Scientist: How does a binder grip a helical patch of alanine, methionine and leucine while also satisfying the acidic and basic side chains around it? That is the problem a DUF6455 domain-containing protein from Rhodobacterales poses for this nanobody.

The target sequence is: MTPLGDLRRHFLLVKGMAKATDTDVEGAYAAGRLDQDEWAEMVRACRGCQWTKGCEAWLDGGQGAAVAPKPCCNRARLAMVRLEEELAG

The starting nanobody, our first baseline, is: QVQLQESGGGLVQAGGSLRLSCAASAAISNFLYVGWYRQAPGKERAAAAAAFNPNYTRAADSVKGRFTISRDNAKNTVYLQMNSLKPEDTAVYYCAAVADDDSLYAYWGQGTQVTVSS

Predicted structure:
């Protein structure tokens, strides 16, 4: 695990966590409130995460939450995106 | 767990100012974020302002330049400074927070009424 995790796997994990926390990352990106570099940083952070199996298990449970579980590398970023979308609406 | 209590609401004349307080039962340095939301009669609750760590704050466009959110960690209190108030700002104002702990839920206060007379 010295290299970053698989790009496609972690891209899907970021999207899954966003959905589980009611965070419209696609809308934020389309509106310009989340740019390409920020997206890439979120995915790269997830690829370096040491909680990947825990993340997959949590997401597989189908639960929603107001915030990502504490071990999630994108917890703060996802919360910020959600808040920015709420403030824009 | 975390309890939030708003205060500082009341009746104020249009053009006036009011500062809302949100007292927390836990250290506010442990909040991932805190926000102020408002709900006018017959309307959906809407975000008014939010603070994400000490150096990042945002206000909704409808109140930008008039409302400022801030924190006082020593008093475990979050503030909403409301200036240039308008009758359309009349609403119940709620403090809400997500703690940086094992909880997966947002915490909400009971709300404080703000009424802006013309």
């Amino acid at each position: 695990m010295t290299p970053l995790g698989d790009l496609r796997r972690h891209f899907l994990l970021v999207k899954g966590m966003a959905k589980a926390t009611d965070t419209d990352v696609e809308g934020a990106y389309a509106a310009g409130r989340l740019d390409q570099d920020e997206w890439a940083e979120m995915v790269r952070a997830c690829r370096g995460c040491q909680w990947t199996k825990g993340c997959e298990a949590w997401l597989d449970g189908g639960q929603g939450a107001a915030v990502a579980p504490k071990p999630c590398c994108n917890r703060a970023r996802l919360a910020m995106v959600r808040l920015e979308e709420e403030l824009a609406g | 767990q975390v309890q939030l209590q708003e205060s500082g609401g009341g009746l104020v004349q249009a053009g006036g100012s009011l500062r809302l307080s949100c007292a927390a039962s836990a250290a506010i340095s442990n909040f991932l974020y805190v926000g102020w939301y408002r709900q006018a009669p017959g309307k959906e609750r809407a975000a008014a302002a939010a603070a994400f760590n000490p150096n990042y704050t945002r206000a909704a466009d409808s109140v930008k330049g008039r409302f400022t959110i801030s924190r006082d960690n020593a008093k475990n209190t979050v503030y909403l400074q409301m200036n240039s108030l308008k009758p359309e700002d009349t609403a119940v104002y709620y403090c809400a927070a997500v703690a940086d702990d094992d909880s997966l839920y947002a915490y909400w206060g009971q709300g404080t009424q703000v009424t802006v007379s013309s």

Colleague: All structures here are computed, and effects on binding are inferred from those models rather than measured. Numbering is sequential along each chain, not an antibody scheme. At the start, the binder's CDR1 and CDR2 cover target Ala76, Ala79, Met80 and Leu83. Its framework meets target Glu86 and Leu87, while CDR3 follows a neighbouring loop and reaches target Arg75.

Scientist: What do Asp101Tyr, Leu104Ile and Tyr105Trp do in the binder's CDR3?

Colleague: The modelled interaction gets much weaker. In the baseline, Asp101 has a backbone hydrogen bond with target Arg75, Leu104 rests against target Trp58, Ala65 and Pro69, and Tyr105 grazes target Ala66. The mutant cannot be placed reliably, so lost charge and altered shape are only possible causes.

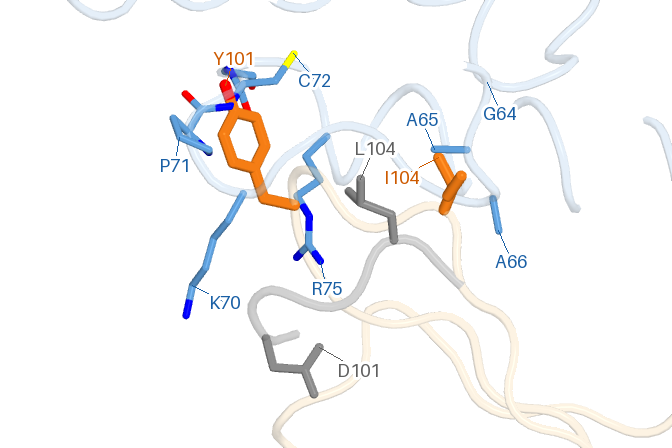
Asp101Tyr and Leu104Ile overlaid on the baseline pose near target Ala65, Ala66 and Arg75, with old side chains gray, new ones orange and target residues blue. Only one of the repeated predictions is pictured each time, with dashes for its possible hydrogen bonds; the description keeps to bonds found in a majority of the models.

Scientist: And Tyr33Gly in CDR1, with Val98Phe and Leu104Glu in CDR3?

Colleague: This mutant is expected to be a far weaker binder. Tyr33 normally covers target Ala79 and Leu83, and Val98 meets target Val67. No dependable pose emerges, but removing a ring, enlarging a valine and putting charge at the nonpolar Leu104 contact could each spoil the fit.

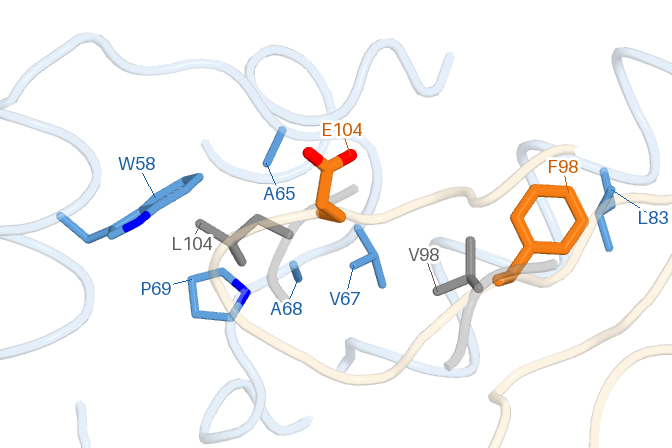
Leu104Glu and Val98Phe on the baseline pose, with target Trp58, Val67 and Pro69.

Scientist: What about Tyr56Phe in CDR2 and Ala106Ser in CDR3?

Colleague: They are expected to reduce affinity. Tyr56 lies against target Met80 and hydrogen-bonds to target Glu84. Phenylalanine lacks the hydroxyl for that bond and, in a different pose, meets target Arg77 instead. Ser106 loses alanine's faint contact with target Ala66. The missing hydroxyl may matter, though its effect is not isolated.

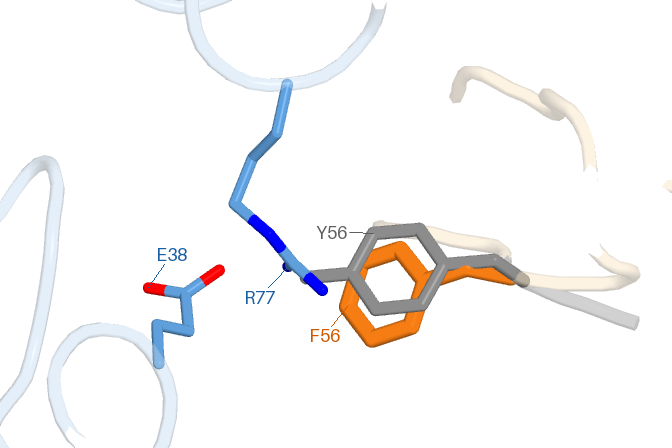
Tyr56Phe with target Glu38 and Arg77, the old binder overlaid on the new pose.

Scientist: How do Asn53Asp in CDR2 and Ser103Gly in CDR3 fare?

Colleague: A large drop in affinity is expected. Asn53 has no consistent partner and Ser103 only brushes target Val67 and Arg75, so the contacts do not explain it. The mutant's placement is uncertain; perhaps glycine loosens the loop, or the added charge is unfavorable.

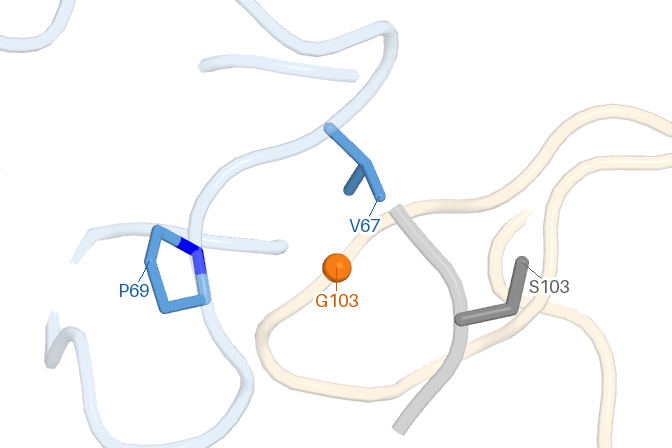
Ser103Gly on the baseline pose beside target Val67 and Pro69.

Scientist: Suppose the binder takes Tyr33Met and Leu104Val.

Colleague: The modelled interaction stays about the same. Met33 still covers target Ala79 and Leu83. Val104 loses target Trp58 but keeps Ala65 and Pro69, and pairs its backbone with target Ala66 and Val67. Elsewhere, binder Ser103 gains a backbone hydrogen bond with target Arg75, while binder Leu32 leaves target Ala76 and binder Arg58 loses its salt bridge to target Glu84. Gains and losses may cancel, and the starting design remains the baseline.

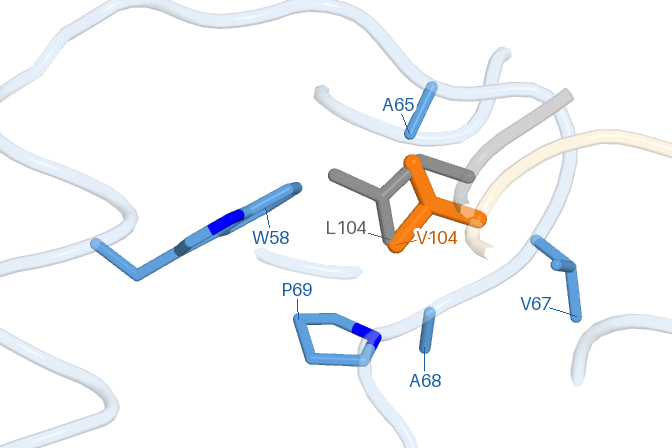
Leu104Val beside target Trp58, Ala65, Val67 and Pro69.

Scientist: What if Tyr33Met comes with Phe52Tyr in CDR2?

Colleague: That mutant is expected to be a weaker binder. Phe52 sits on target Ala79, Met80 and Leu83, where an added hydroxyl might be buried without a partner. Since Met33 is tolerated alongside Val104, suspicion falls on Tyr52, though there is no trustworthy pose to check.

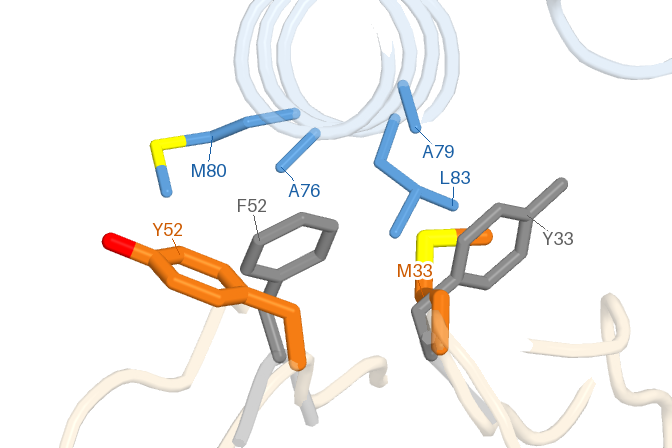
Phe52Tyr and Tyr33Met on the baseline pose, with target Ala79, Met80 and Leu83.

Scientist: And the CDR2 neighbours Asn55Ser and Tyr56Arg?

Colleague: The modelled interaction gets weaker. Asn55 has no regular target contact, whereas Tyr56 engages target Met80 and Glu84. Arginine could in principle pair with that glutamate, but the complex is too uncertain to show it or to single out either mutation.

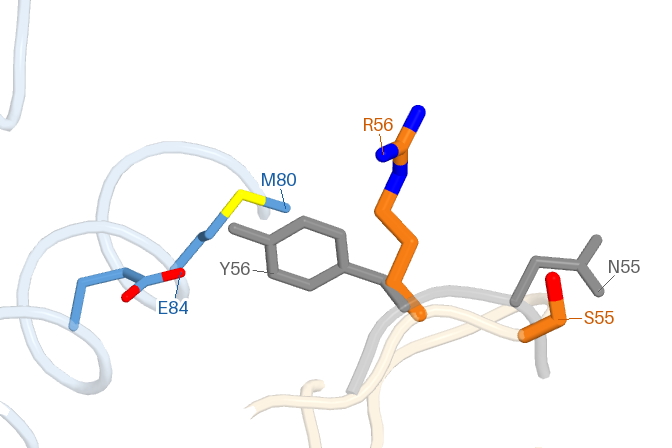
Tyr56Arg and Asn55Ser on the baseline pose near target Met80 and Glu84.

Scientist: What happens with Phe52Trp and Arg58Val in CDR2, plus Asp100Trp in CDR3?

Colleague: Together they are expected to reduce affinity sharply. Arg58 forms a salt bridge with target Glu84, and Asp100 another with target Arg75. Neither replacement can do that, and tryptophan may crowd the helix at binder position 52. Without a reliable pose, these remain inferences.

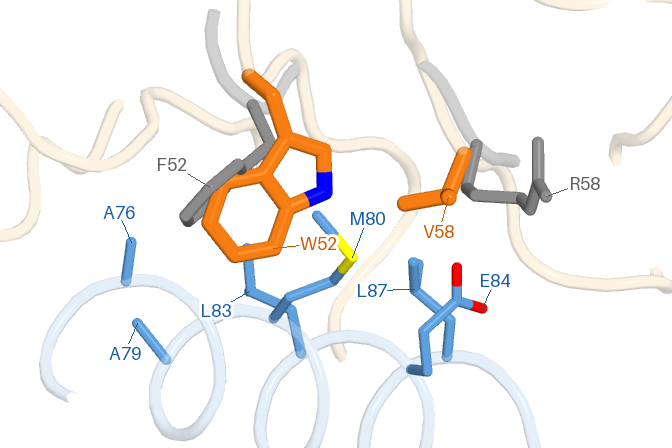
Phe52Trp and Arg58Val on the baseline pose, with target Met80, Leu83, Glu84 and Leu87.

Scientist: How about Leu32Ile, Tyr56Arg and Ala106Gln, one in each CDR?

Colleague: This mutant is expected to be a stronger binder, and it becomes the baseline. Ile32 keeps the contact with target Ala76, Arg56 only grazes target Met80, and Gln106 brushes target Ala66 and Val67. Elsewhere, binder Asp100 moves its salt bridge from target Arg75 to Lys70, binder Asp101 gains one with Arg75, and binder Phe52 reaches target Glu84. Pairing both basic residues may explain the gain. Tyr56Arg also occurs in an unfavorable mutant, so context seems to matter.

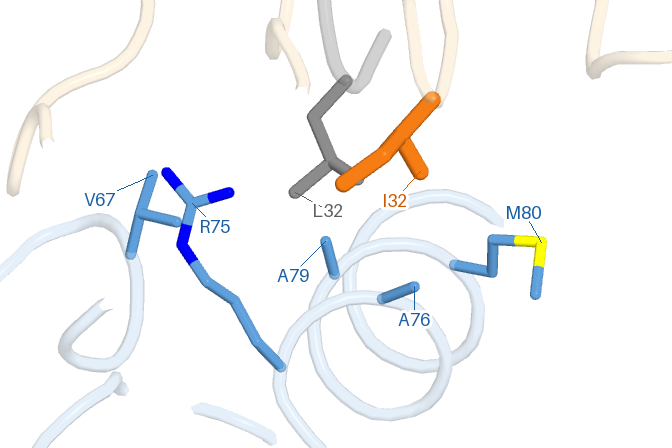
Leu32Ile beside target Arg75, Ala76 and Met80.

Scientist: From there, what do Asp101Thr and Gln106Leu do?

Colleague: They make the modelled interaction far weaker. Threonine cannot keep Asp101's salt bridge to target Arg75, while Gln106 has only glancing contacts to lose. The missing charge seems the likelier cause, although the mutant has no convincing pose.

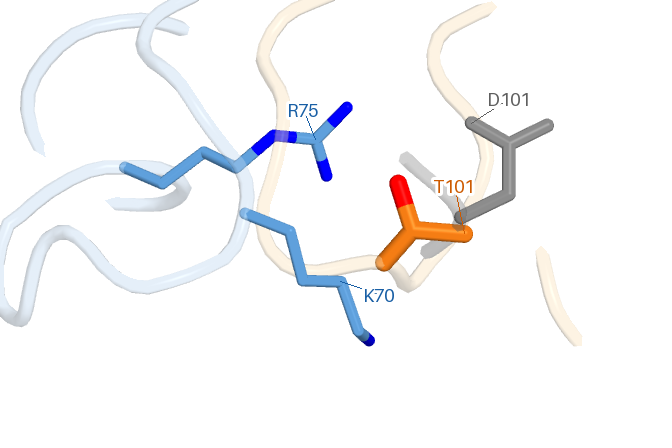
Asp101Thr on the baseline pose near target Lys70 and Arg75.

Scientist: And Asp102Thr with Leu104Phe, both in CDR3?

Colleague: A much weaker binder is expected. Asp102 lightly touches target Lys70 and Arg75, and Thr102 grazes only Lys70. Phe104 retains the backbone hydrogen bonds to target Ala66 and Val67 and the contact with Pro69, but loses Ala65. These modest changes hardly account for the result; a poorly fitting ring or less negative charge may contribute.

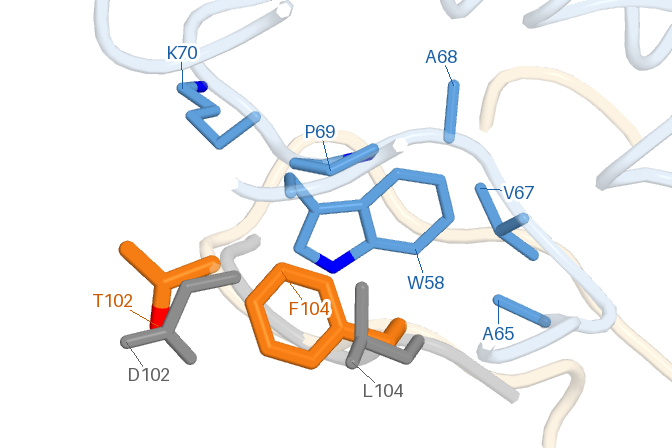
Leu104Phe and Asp102Thr with target Ala65, Val67, Pro69 and Lys70.

Scientist: What follows from Ile32Thr and Asp100Ser?

Colleague: Affinity is expected to fall steeply. Threonine puts a polar group where Ile32 meets target Ala76, and serine removes the charge that pairs with target Lys70. Either could be costly, and the prediction leaves the new contacts unresolved.

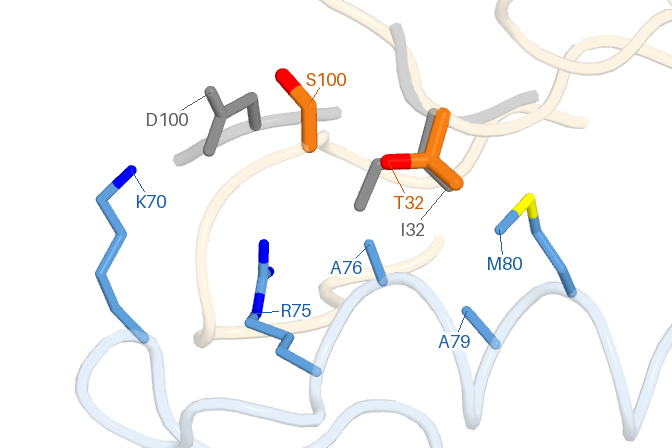
Ile32Thr and Asp100Ser on the baseline pose, with target Lys70, Arg75 and Ala76.

Scientist: What about the reversion Ile32Leu together with Asp101Ser?

Colleague: The modelled interaction becomes much weaker. No clear pose results, but leucine already reaches target Ala76 in the starting design, which points to the lost salt bridge with target Arg75. Every mutant replacing Asp101 fares badly, though each carries other mutations too.

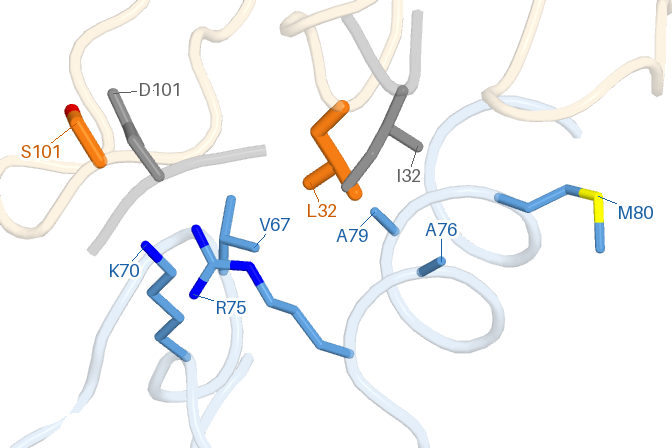
Ile32Leu and Asp101Ser with target Lys70, Arg75 and Ala76.

Scientist: And Tyr33Val, Asp102Lys and Gln106Val?

Colleague: These are expected to reduce affinity greatly. Val33 offers less surface than tyrosine to target Ala79 and Leu83, and Lys102 could repel target Lys70 and Arg75. Gln106 has little contact to give up. The binder's placement is doubtful, so neither explanation is confirmed.

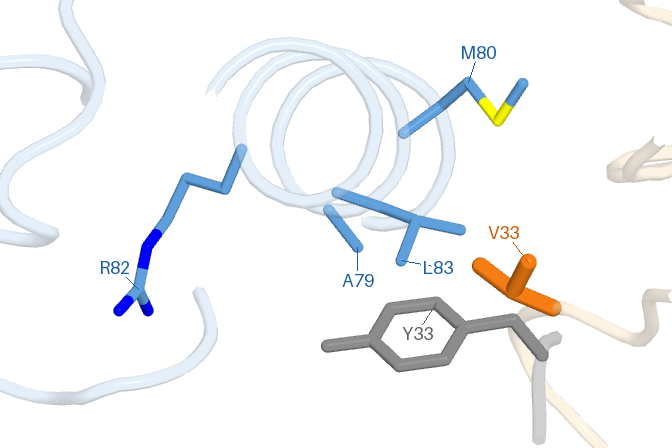
Tyr33Val beside target Ala79, Met80, Arg82 and Leu83.

Scientist: How do Phe52Leu and Arg58Lys behave in CDR2?

Colleague: They are expected to enhance affinity, and both enter the baseline. Leu52 keeps target Met80 and Leu83 but lets go of Glu84. Lys58 touches target Glu84 without arginine's salt bridge or its contact with target Leu87. Binder Asp100 also loses its bridge to target Lys70. Those losses do not explain a gain; the slimmer side chains may simply sit more comfortably against the helix.

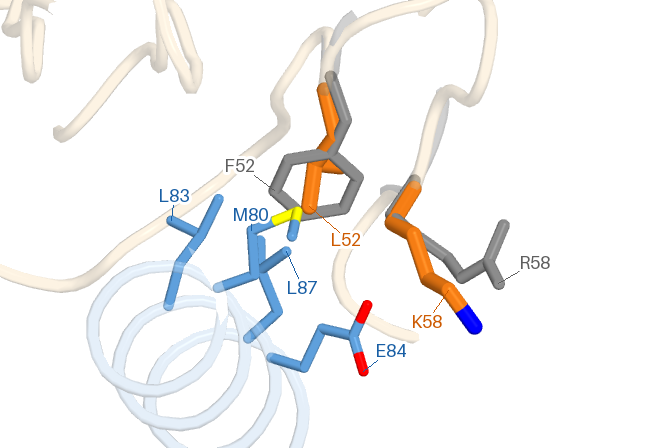
Phe52Leu and Arg58Lys with target Met80, Leu83, Glu84 and Leu87.

Scientist: What about Tyr33Trp in CDR1 and Tyr105His in CDR3?

Colleague: The modelled interaction gets stronger, and both are kept. Trp33 still covers target Ala79 and Leu83 and adds a hydrogen bond to Ala79's backbone. An indole plausibly suits this spot because it combines a broad nonpolar face with an NH donor. His105, like the tyrosine, only skims target Ala66 and Val67. Binder Val98 also gains target Ala79, and binder Asp100 regains its bridge to target Lys70. Trp33 is the more visible change, but its share is not isolated.

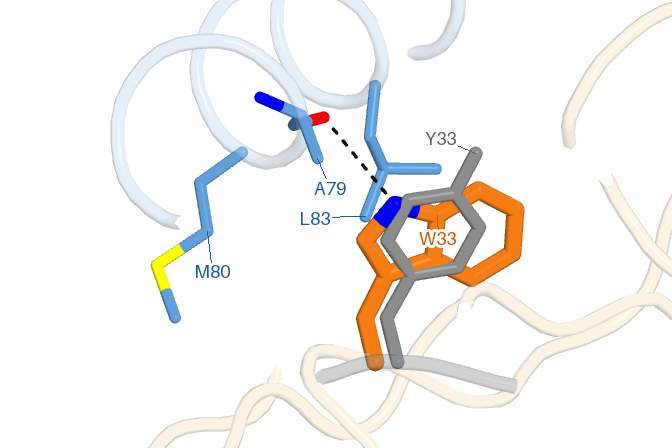
Tyr33Trp beside target Ala79, Met80 and Leu83.

Scientist: Which design comes out best overall?

Colleague: That one, which carries Leu32Ile, Tyr33Trp, Phe52Leu, Tyr56Arg, Arg58Lys, Tyr105His and Ala106Gln. It is expected to be a far stronger binder than the start, and its interface is predicted with confidence.

Its sequence is: QVQLQESGGGLVQAGGSLRLSCAASAAISNFIWVGWYRQAPGKERAAAAAALNPNRTKAADSVKGRFTISRDNAKNTVYLQMNSLKPEDTAVYYCAAVADDDSLHQYWGQGTQVTVSS

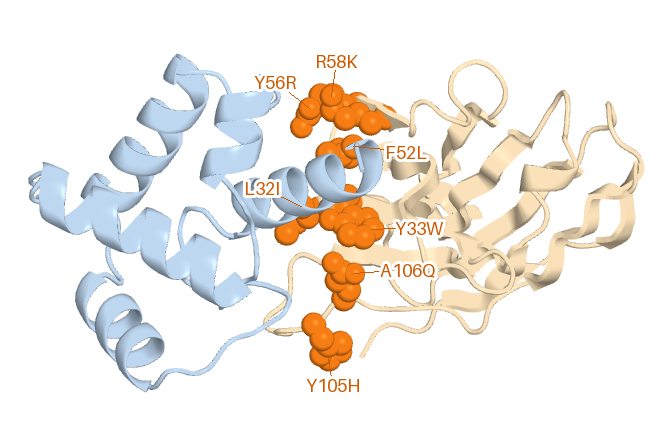
The whole final complex, with the target pale blue, the binder pale orange and side chains that differ from the start as orange spheres.

Scientist: So what does this target want from a binder?

Colleague: The predictions favor nonpolar cover for target Ala76, Ala79, Met80 and Leu83, supplied by binder Ile32, Trp33, Ala50, Leu52 and Val98, with Trp33 also donating a hydrogen bond. At the acidic edge they favor polar partners: binder Arg56 ends up in a salt bridge with target Glu84, binder Lys58 lies alongside, and framework Tyr37 hydrogen-bonds to target Glu86.

In CDR3 they favor aspartates at 100 to 102 facing target Lys70 and Arg75, and an aliphatic residue at 104, leucine or possibly valine, whose backbone pairs with target Ala66 and Val67. They argue against removing those acidic charges, shrinking position 33 to glycine or valine, enlarging the ring at 52, or putting glutamate or phenylalanine at 104. Because the mutations come in groups, each of these preferences remains an inference.